An arginine projects from a strand of the target, the DUF971 domain-containing protein from Pseudomonas, placing a positive charge in a site that also includes a loop tyrosine and a partly hydrophobic helix. The binder facing it is a nanobody. All structures and binding effects described here are computed estimates, and none has been tested by experiment.

Target sequence: MLASTSCTPLKVLTPRLADRLRVFNQCARTLQQMGVRLLRIEPMENSLTIEPAAGFKIVGTQPVTGYQRHPSAGSTRYVVQFQGVTLEWREPISATRPEDWAHSTVH

Starting nanobody: QVQLQESGGGLVQPGGSLRLSCAASGFTFSDNFMYWVRQAPEKGLEWVSVIDADTGRAYYADSVKGRFTVSRDNAKNTLYLQMNSLKPEDAAQYYCAKEPGPDSESGGLVRGQGTQVTVSS

Predicted structure:
Amino acid sequence: MLASTSCTPLKVLTPRLADRLRVFNQCARTLQQMGVRLLRIEPMENSLTIEPAAGFKIVGTQPVTGYQRHPSAGSTRYVVQFQGVTLEWREPISATRPEDWAHSTVH
Amino acid sequence: QVQLQESGGGLVQPGGSLRLSCAASGFTFSDNFMYWVRQAPEKGLEWVSVIDADTGRAYYADSVKGRFTVSRDNAKNTLYLQMNSLKPEDAAQYYCAKEPGPDSESGGLVRGQGTQVTVSS
Repeated sequence: MLASTSCTPLKVLTPRLADRLRVFNQCARTLQQMGVRLLRIEPMENSLTIEPAAGFKIVGTQPVTGYQRHPSAGSTRYVVQFQGVTLEWREPISATRPEDWAHSTVH
Repeated sequence: QVQLQESGGGLVQPGGSLRLSCAASGFTFSDNFMYWVRQAPEKGLEWVSVIDADTGRAYYADSVKGRFTVSRDNAKNTLYLQMNSLKPEDAAQYYCAKEPGPDSESGGLVRGQGTQVTVSS
């Protein structure tokens, strides 16, 4: 038997998606209150990308699960679960600092 | 089994220096990021620093940046923390810790028993 649902109004998020986004936004707000810079914000992937120092601080002090290292060419990607959200950061395998194209342009 | 033994703590005056050591065994030290964390009485755990396994790149808490230096000697399976310009707020139990295992070991950091640093005039 196929389960069918009534057509939901186009203007309304599903309750499940709305709850997920609430959790996501709360985690993002918590990180910002901790002084963590959010580099990428991907609500549909339930993922936040942060700087390496922030990631290591969170691993060192906060209740996290699912710690993973994913090596690839030129860098290692780190993943944890924090407050129901995937946090990730990337550390280059080389010690070379990423160049910052600092836009010091005057108006 | 992971074994971490911290040493080098003690009593020091403000402005003084200490060097902490951590002897590690029971895992491949050179494959693991290593941490220093600390805990003062009635305070939560505070991250101090971490050092990369391969590059030796280090990250520090803002409160210690410029005063503390983490280093490692992979040939001796030993982690170090050089602490200079010590302040009363640095007084704490200092723990060496191994990053969580990549092989699905659960939970947070695996840490030693700690060494006490006391800063008083």

Numbering is sequential along each chain and follows no antibody scheme. The arginine is target Arg69, initially paired with binder Glu99. Each mutant is compared with the reference, the best design so far.

R57L, in the binder's CDR2, ranks far lower than the starting design. Arg57 only grazes target Glu91, Pro92 and Thr96, yet with leucine the nanobody has no reliable modeled placement. Losing a positive charge near Glu91 may matter, but such light contacts do not explain so large a drop.

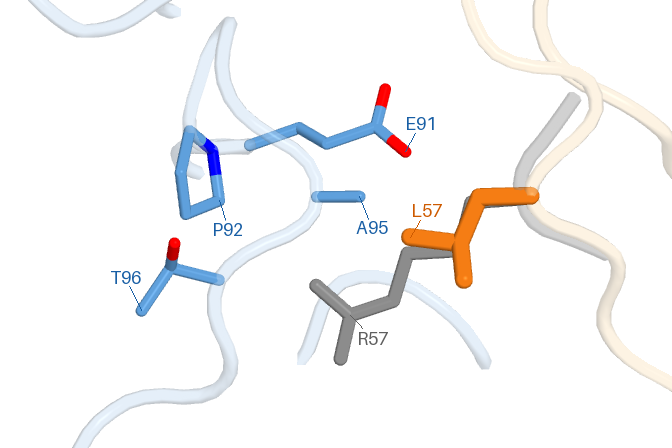
R57L is shown with the old side chain gray, the new one orange, and target Glu91, Pro92, Ala95 and Thr96 blue. Each close-up shows one of several predicted models, with close polar atoms joined by dashes; the text follows the consensus of the predictions, so the two can differ.

With R57H, computed binding also goes down, though less steeply. The binding geometry is again uncertain. Histidine is shorter than arginine and mostly neutral, so it may be a poor stand-in at this edge of the site.

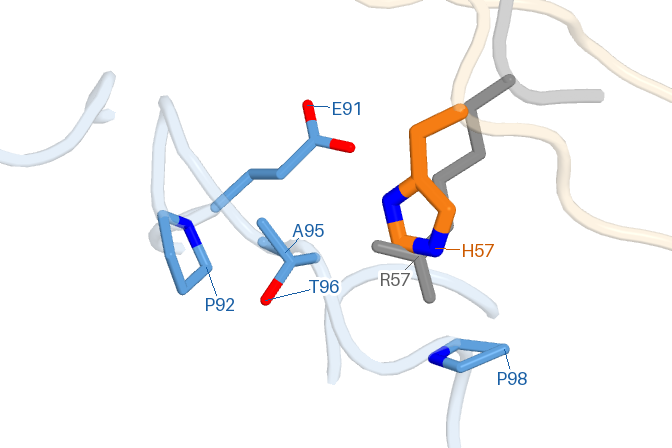
R57H appears beside target Glu91, Pro92 and Thr96.

F33S, in CDR1, ranks about level with the reference. The phenylalanine rests against target Phe56, Tyr78 and Glu91, whereas serine just reaches Tyr78. Polar contacts appear nearby and plausibly compensate: binder Asp52 and Thr55 hydrogen-bond to target Tyr78 and Glu91, respectively, and binder Asp54 forms a salt bridge with target Arg69. The substitution is not kept.

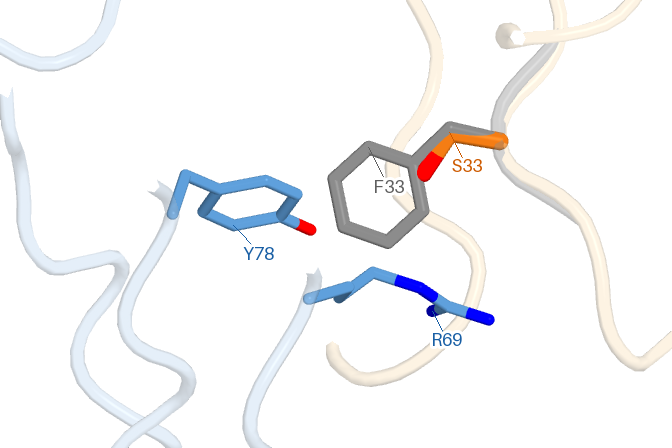
F33S is drawn with target Arg69 and Tyr78.

E99D, in CDR3, sends computed binding far down. Glu99 lies against target Tyr67 and Arg69, hydrogen-bonding to the former and pairing its charge with the latter, while the mutant cannot be placed with confidence. Aspartate keeps the charge but is one methylene shorter, which suggests that an acid here needs the full reach.

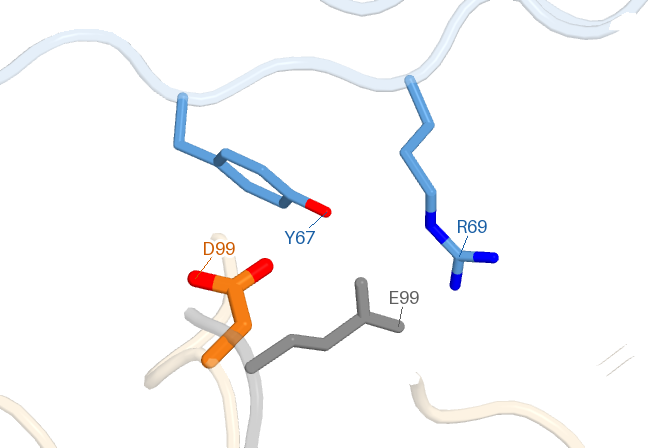
E99D is shown with target Tyr67 and Arg69.

P102K, further along CDR3, ranks higher and becomes the reference. Pro102 has no consistent contact with the target. Lysine only brushes target Tyr67, but neighboring binder Asp103 now settles against target Gln68. Because proline restricts the backbone, the benefit may come from letting the loop adjust.

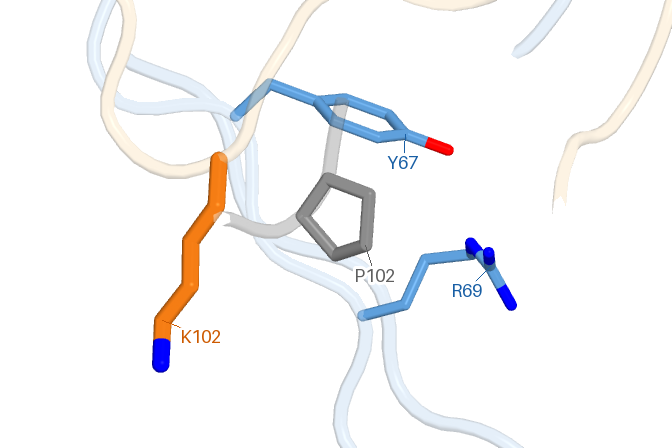
P102K appears near target Tyr67 and Arg69.

After L109F, computed binding goes down sharply. Leu109 fits against Val59 and Gly60 on the target helix, and phenylalanine retains only Gly60. Binder Asp103 also loses its contact with target Gln68 and a backbone hydrogen bond to target Tyr67, as though the larger, rigid ring displaces CDR3.

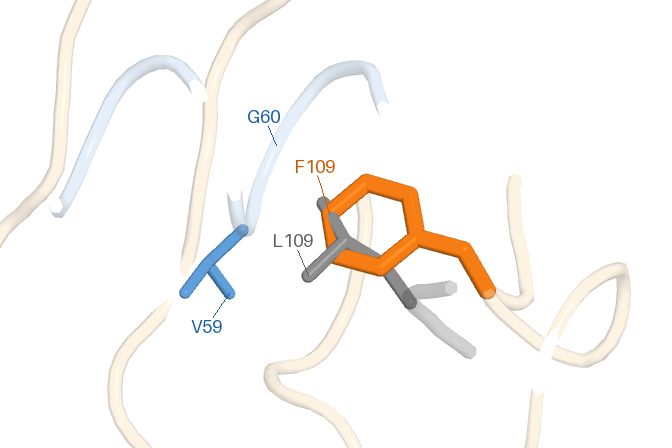
L109F is drawn against target Val59 and Gly60.

The mutant combining E99F and P100Y ranks far lower. In the reference, binder Glu99 bonds to target Tyr67 and Arg69, and binder Pro100 nestles against target Val59 and Tyr67. No dependable complex emerges with the aromatic pair, so lost polar bonds and added bulk are both possible causes.

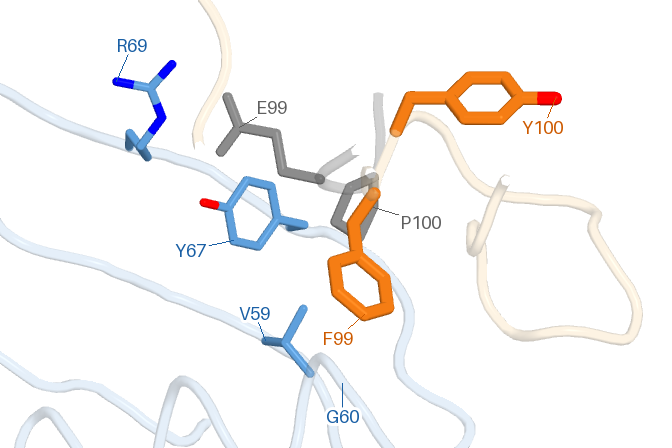
E99F and P100Y are shown with target Val59, Gly60, Tyr67 and Arg69.

Pairing P100F with K102P takes computed binding far down and leaves the nanobody's position unresolved. This mutant replaces the compact proline beside target Val59 and Tyr67 and also reverses the earlier gain at binder position 102. The two effects cannot be separated.

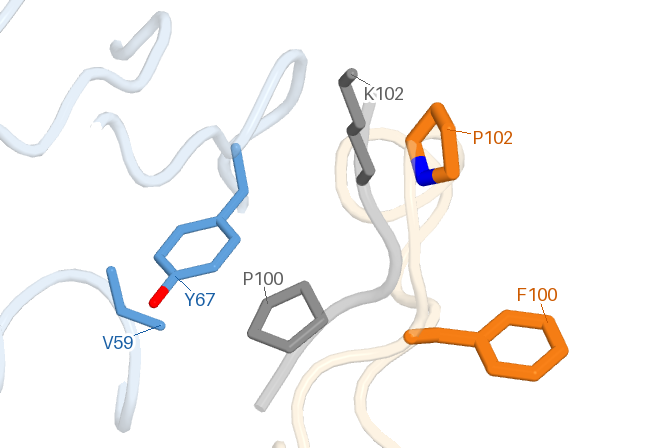
P100F and K102P appear with target Val59 and Tyr67.

With F33D and E99P together, computed binding goes up, and both enter the reference. Binder Phe33 gives up its packing against target Phe56 and Tyr78, and the aspartate replacing it takes over the bonds Glu99 made: a hydrogen bond to target Tyr67 and a salt bridge to target Arg69. Binder Pro99 still rests on Tyr67, and binder Tyr35 leaves target Gly60 to touch and hydrogen-bond to that same tyrosine. Binder Asp52 gains a hydrogen bond to target Tyr78 and no longer sits close to the like-charged target Glu91. The acid serving Arg69 has in effect moved from CDR3 to CDR1, which may be why Glu99 can now be spared, although neither substitution is tested alone.

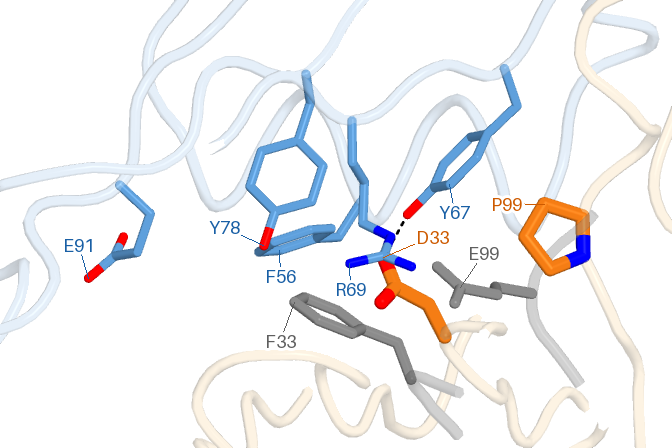
F33D and E99P are drawn among target Phe56, Tyr67, Arg69, Tyr78 and Glu91.

A mutant carrying D33S, R57E and S106D ranks far lower, with no trustworthy bound arrangement. Serine cannot keep Asp33's salt bridge to target Arg69. Arg57, which now hydrogen-bonds to the backbone of target Ile93, becomes an acid that target Glu91 could repel. Ser106 only skims target Val64 and Thr65, so the contacts say little about its replacement.

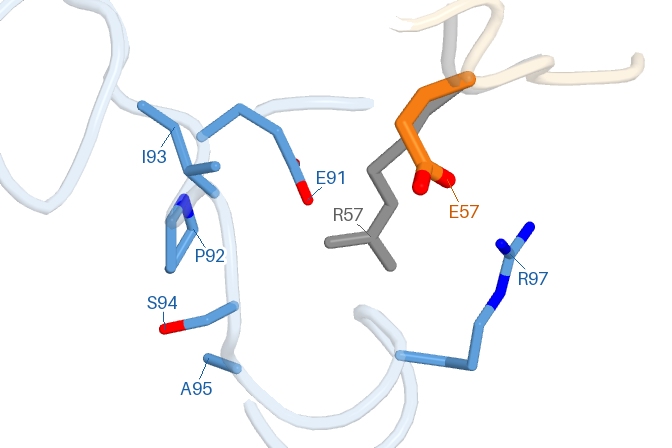
R57E is shown beside target Glu91, Pro92, Ile93 and Ser94.

G108K brings computed binding down steeply. Gly108 shares a backbone hydrogen bond with target Val64; lysine hardly reaches that residue, and the bond passes to binder Gly107. Binder Tyr35 regains target Gly60 but stops packing against target Tyr67, and binder Asp33 fits less closely against target Arg69. Glycine's small size and backbone freedom probably help CDR3 lie along the target loop.

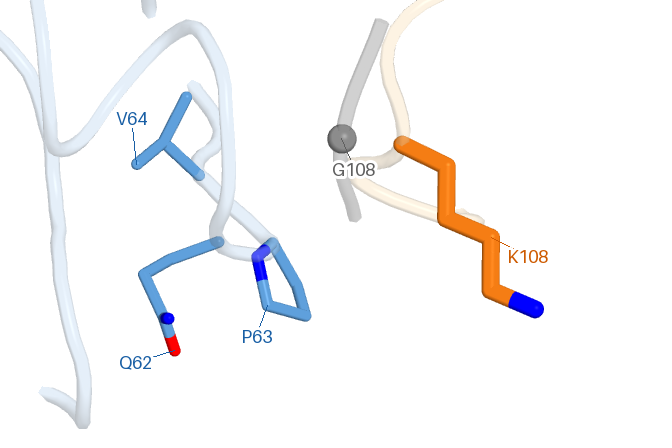
G108K appears with target Gln62, Pro63 and Val64.

Together, K102Y, S106N and G108M rank lower. Tyr102 keeps the lysine's contact with target Gln68 and adds a backbone hydrogen bond to target Gly66. Asn106 grazes target Pro63, and Met108 trades the bond to target Val64 for contact with Gln62 and Pro63. However, binder Asp33 loses its packing against target Tyr67 and Arg69, and binder Tyr35 loses its hydrogen bond to Tyr67. Gains at the rim seem not to repay a looser center.

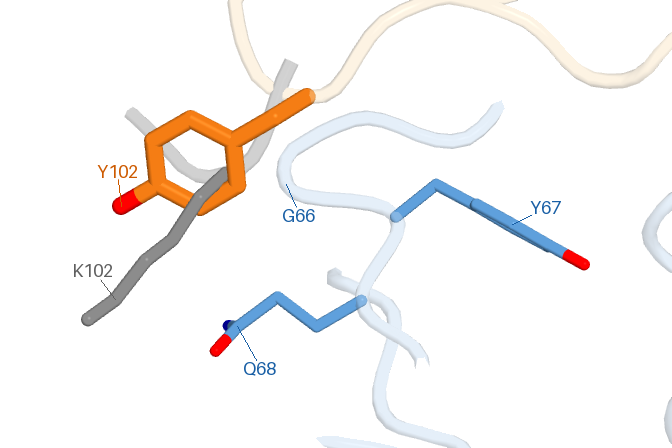
K102Y is drawn with target Gly66, Tyr67 and Gln68.

D33N with K102P makes computed binding go down. Asn33 hydrogen-bonds to target Arg69 and Tyr78, but a neutral amide cannot form the aspartate's salt bridge. Pro102 loses the contact with target Gln68, and binder Tyr35 disengages from target Phe56 and Tyr67. Either substitution could contribute.

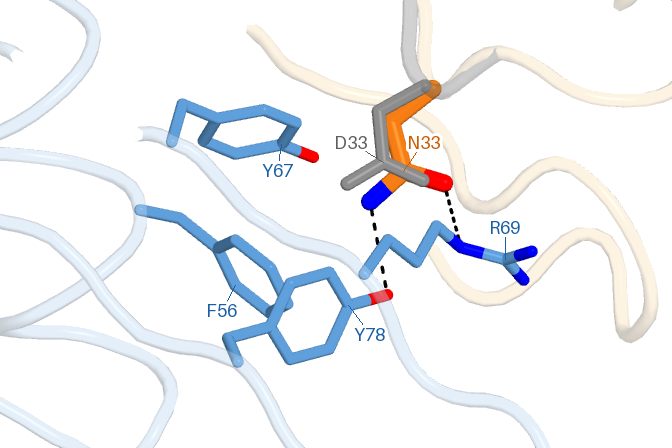
D33N is shown among target Phe56, Tyr67, Arg69 and Tyr78.

The combination of D54Y, P100W and K102I ranks far lower, and the nanobody shifts on the target. Tyr54 leans on target Ile93 in place of the aspartate's salt bridge to target Arg69. Trp100 finds no stable partner, whereas proline lay against target Val64 and Tyr67. Ile102 gives up target Gln68 and only brushes Tyr67. Extra hydrophobic surface appears to be a poor exchange for these specific contacts.

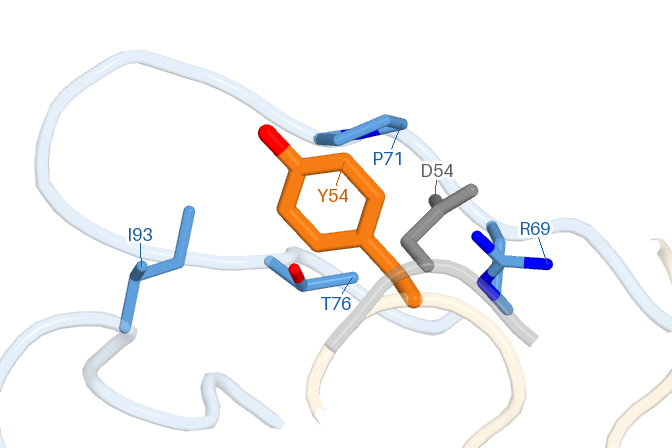
D54Y appears with target Arg69, Pro71, Thr76 and Ile93.

For N32E, computed binding goes down. Neither asparagine nor glutamate steadily touches the target from this CDR1 position. Binder Arg57 loses its hydrogen bond to target Ile93, suggesting an indirect effect that the contacts leave unexplained.

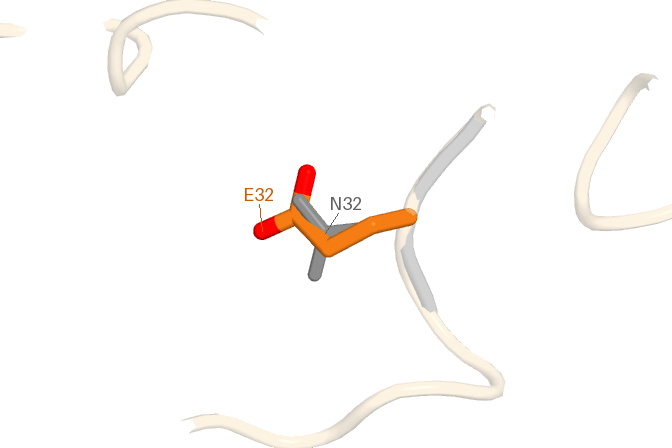
N32E is shown with no target residue close enough to draw.

The mutant with A53Q, R57F and P100R ranks higher, and all three substitutions are carried forward. Gln53 extends along target Arg69, which alanine scarcely reached. Phe57 exchanges the arginine's hydrogen bond for packing against target Ile93 and Ser94. Its broad ring may suit that surface better than leucine or histidine, though those were tried in a different background. Arg100 loses the proline's close fit to target Val64 and Tyr67, so it may be merely tolerated. Elsewhere, binder Asp33 packs less against target Arg69 but gains a hydrogen bond to target Tyr78, and binder Tyr59 regains target Pro52. The credit belongs to the set as a whole.

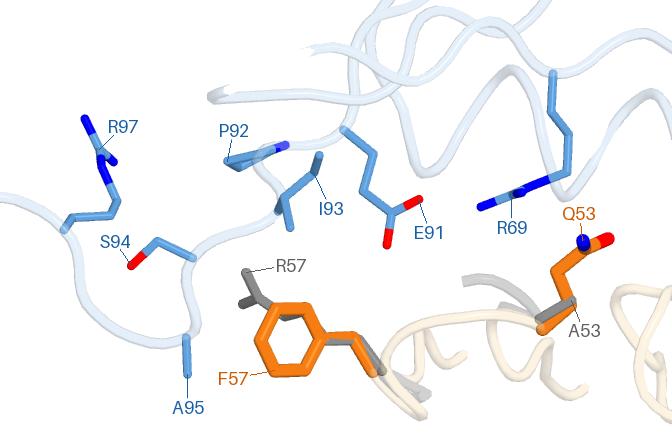
R57F and A53Q are drawn with target Arg69, Glu91, Ile93 and Ser94.

G108K, made in this new reference, ranks lower. Lysine makes no lasting contact, the backbone bond with target Val64 again moves to binder Gly107, and binder Tyr35 again loses its packing against target Tyr67. Seeing the same pattern in two backgrounds strengthens the case for glycine.

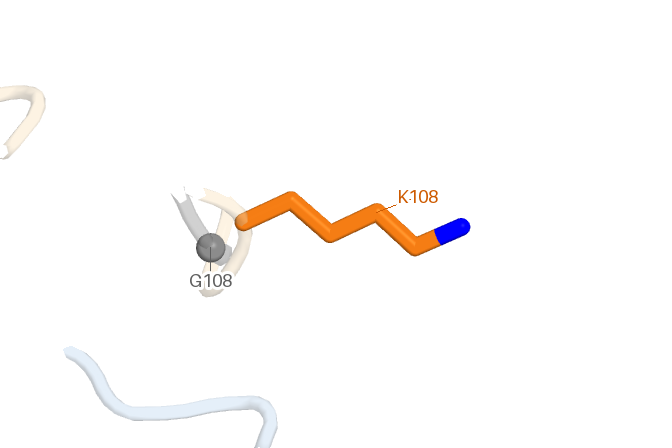
G108K appears without any target residue in drawing range.

With D33S, F57E and G108N, computed binding goes far down, and the modeled complex is too uncertain to interpret. The substitutions remove the charge facing target Arg69, the ring on target Ile93 and Ser94, and the glycine bonded to target Val64. Serine at binder position 33 was neutral earlier, but Glu99 was then present to pair with Arg69.

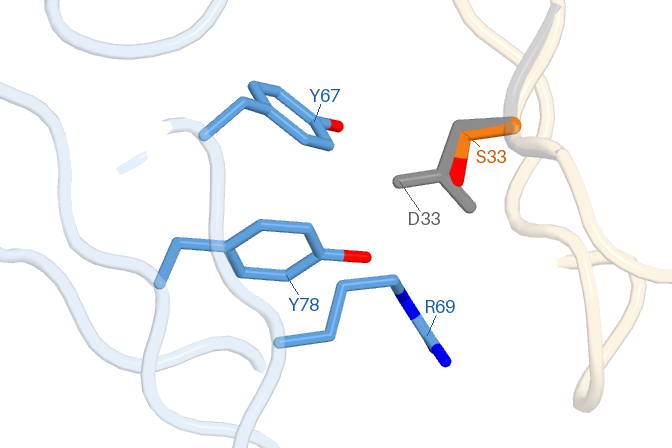
D33S is shown with target Tyr67, Arg69 and Tyr78.

D54S plus F57R ranks lower. Ser54 makes only glancing contact with target Arg69, where aspartate formed a salt bridge. Arg57 still lies against target Ile93 but lacks the phenylalanine's contact with Ser94. The links from binder Asp33 to target Tyr78 and from binder Tyr59 to target Pro52 also disappear. Lost charge pairing and reduced packing may both play a part.

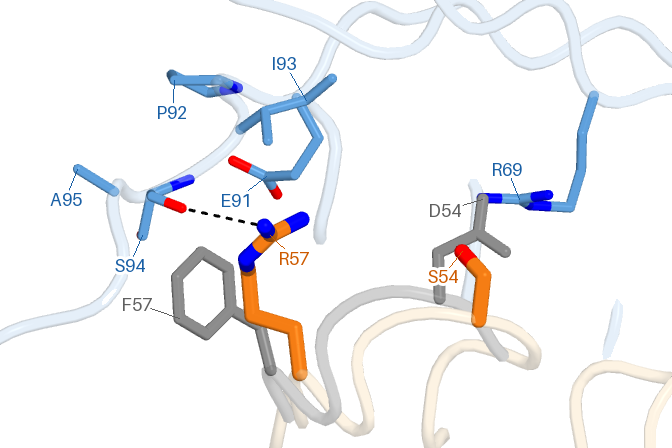
F57R and D54S appear beside target Arg69, Glu91, Ile93 and Ser94.

The best design overall carries F33D, A53Q, R57F, E99P, P100R and P102K. It ranks far higher than the starting nanobody, and its interface is predicted with confidence.

Final sequence: QVQLQESGGGLVQPGGSLRLSCAASGFTFSDNDMYWVRQAPEKGLEWVSVIDQDTGFAYYADSVKGRFTVSRDNAKNTLYLQMNSLKPEDAAQYYCAKPRGKDSESGGLVRGQGTQVTVSS

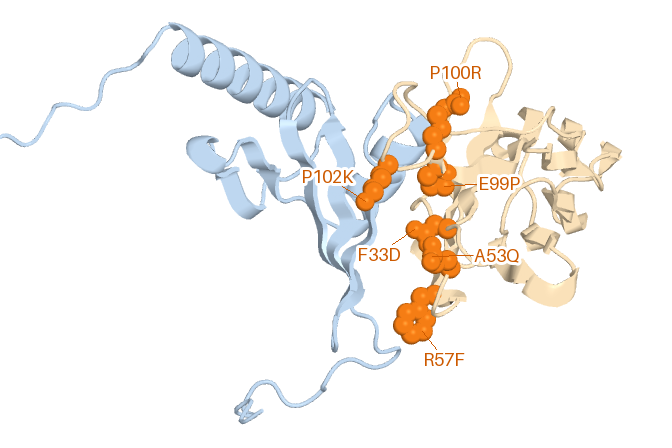
The whole complex is shown with the target pale blue, the binder pale orange, and side chains that differ from the start as orange spheres.

The predictions favor a binder that meets target Arg69 with acids, here Asp33, Asp52 and Asp54, with Gln53 alongside. Binder Asp33 and Asp52 also hydrogen-bond to target Tyr78, although Asp52 remains near the like charge of target Glu91. Target Tyr67 is best served by a mix of hydrogen bonding and close packing, supplied by binder Asp33, Tyr35 and Pro99.

On the target's helical face, around Phe56, Val59 and Gly60, the favored design places aromatic and aliphatic side chains: binder Tyr35, Val37, Trp47, Val50, Tyr59 and Leu109, of which only the last is varied here. At the edges, the predictions favor binder Phe57 against target Ile93 and Ser94, binder Lys102 against target Gln68, and binder Gly108 bonded through its backbone to target Val64.

They disfavor phenylalanine at binder position 109, a side chain at 108, glutamate at 32, and removing an acid from target Arg69 without supplying another. Aromatic residues at binder position 100 and glutamate at 57 also accompany much weaker computed binding, though that evidence comes only from combined substitutions.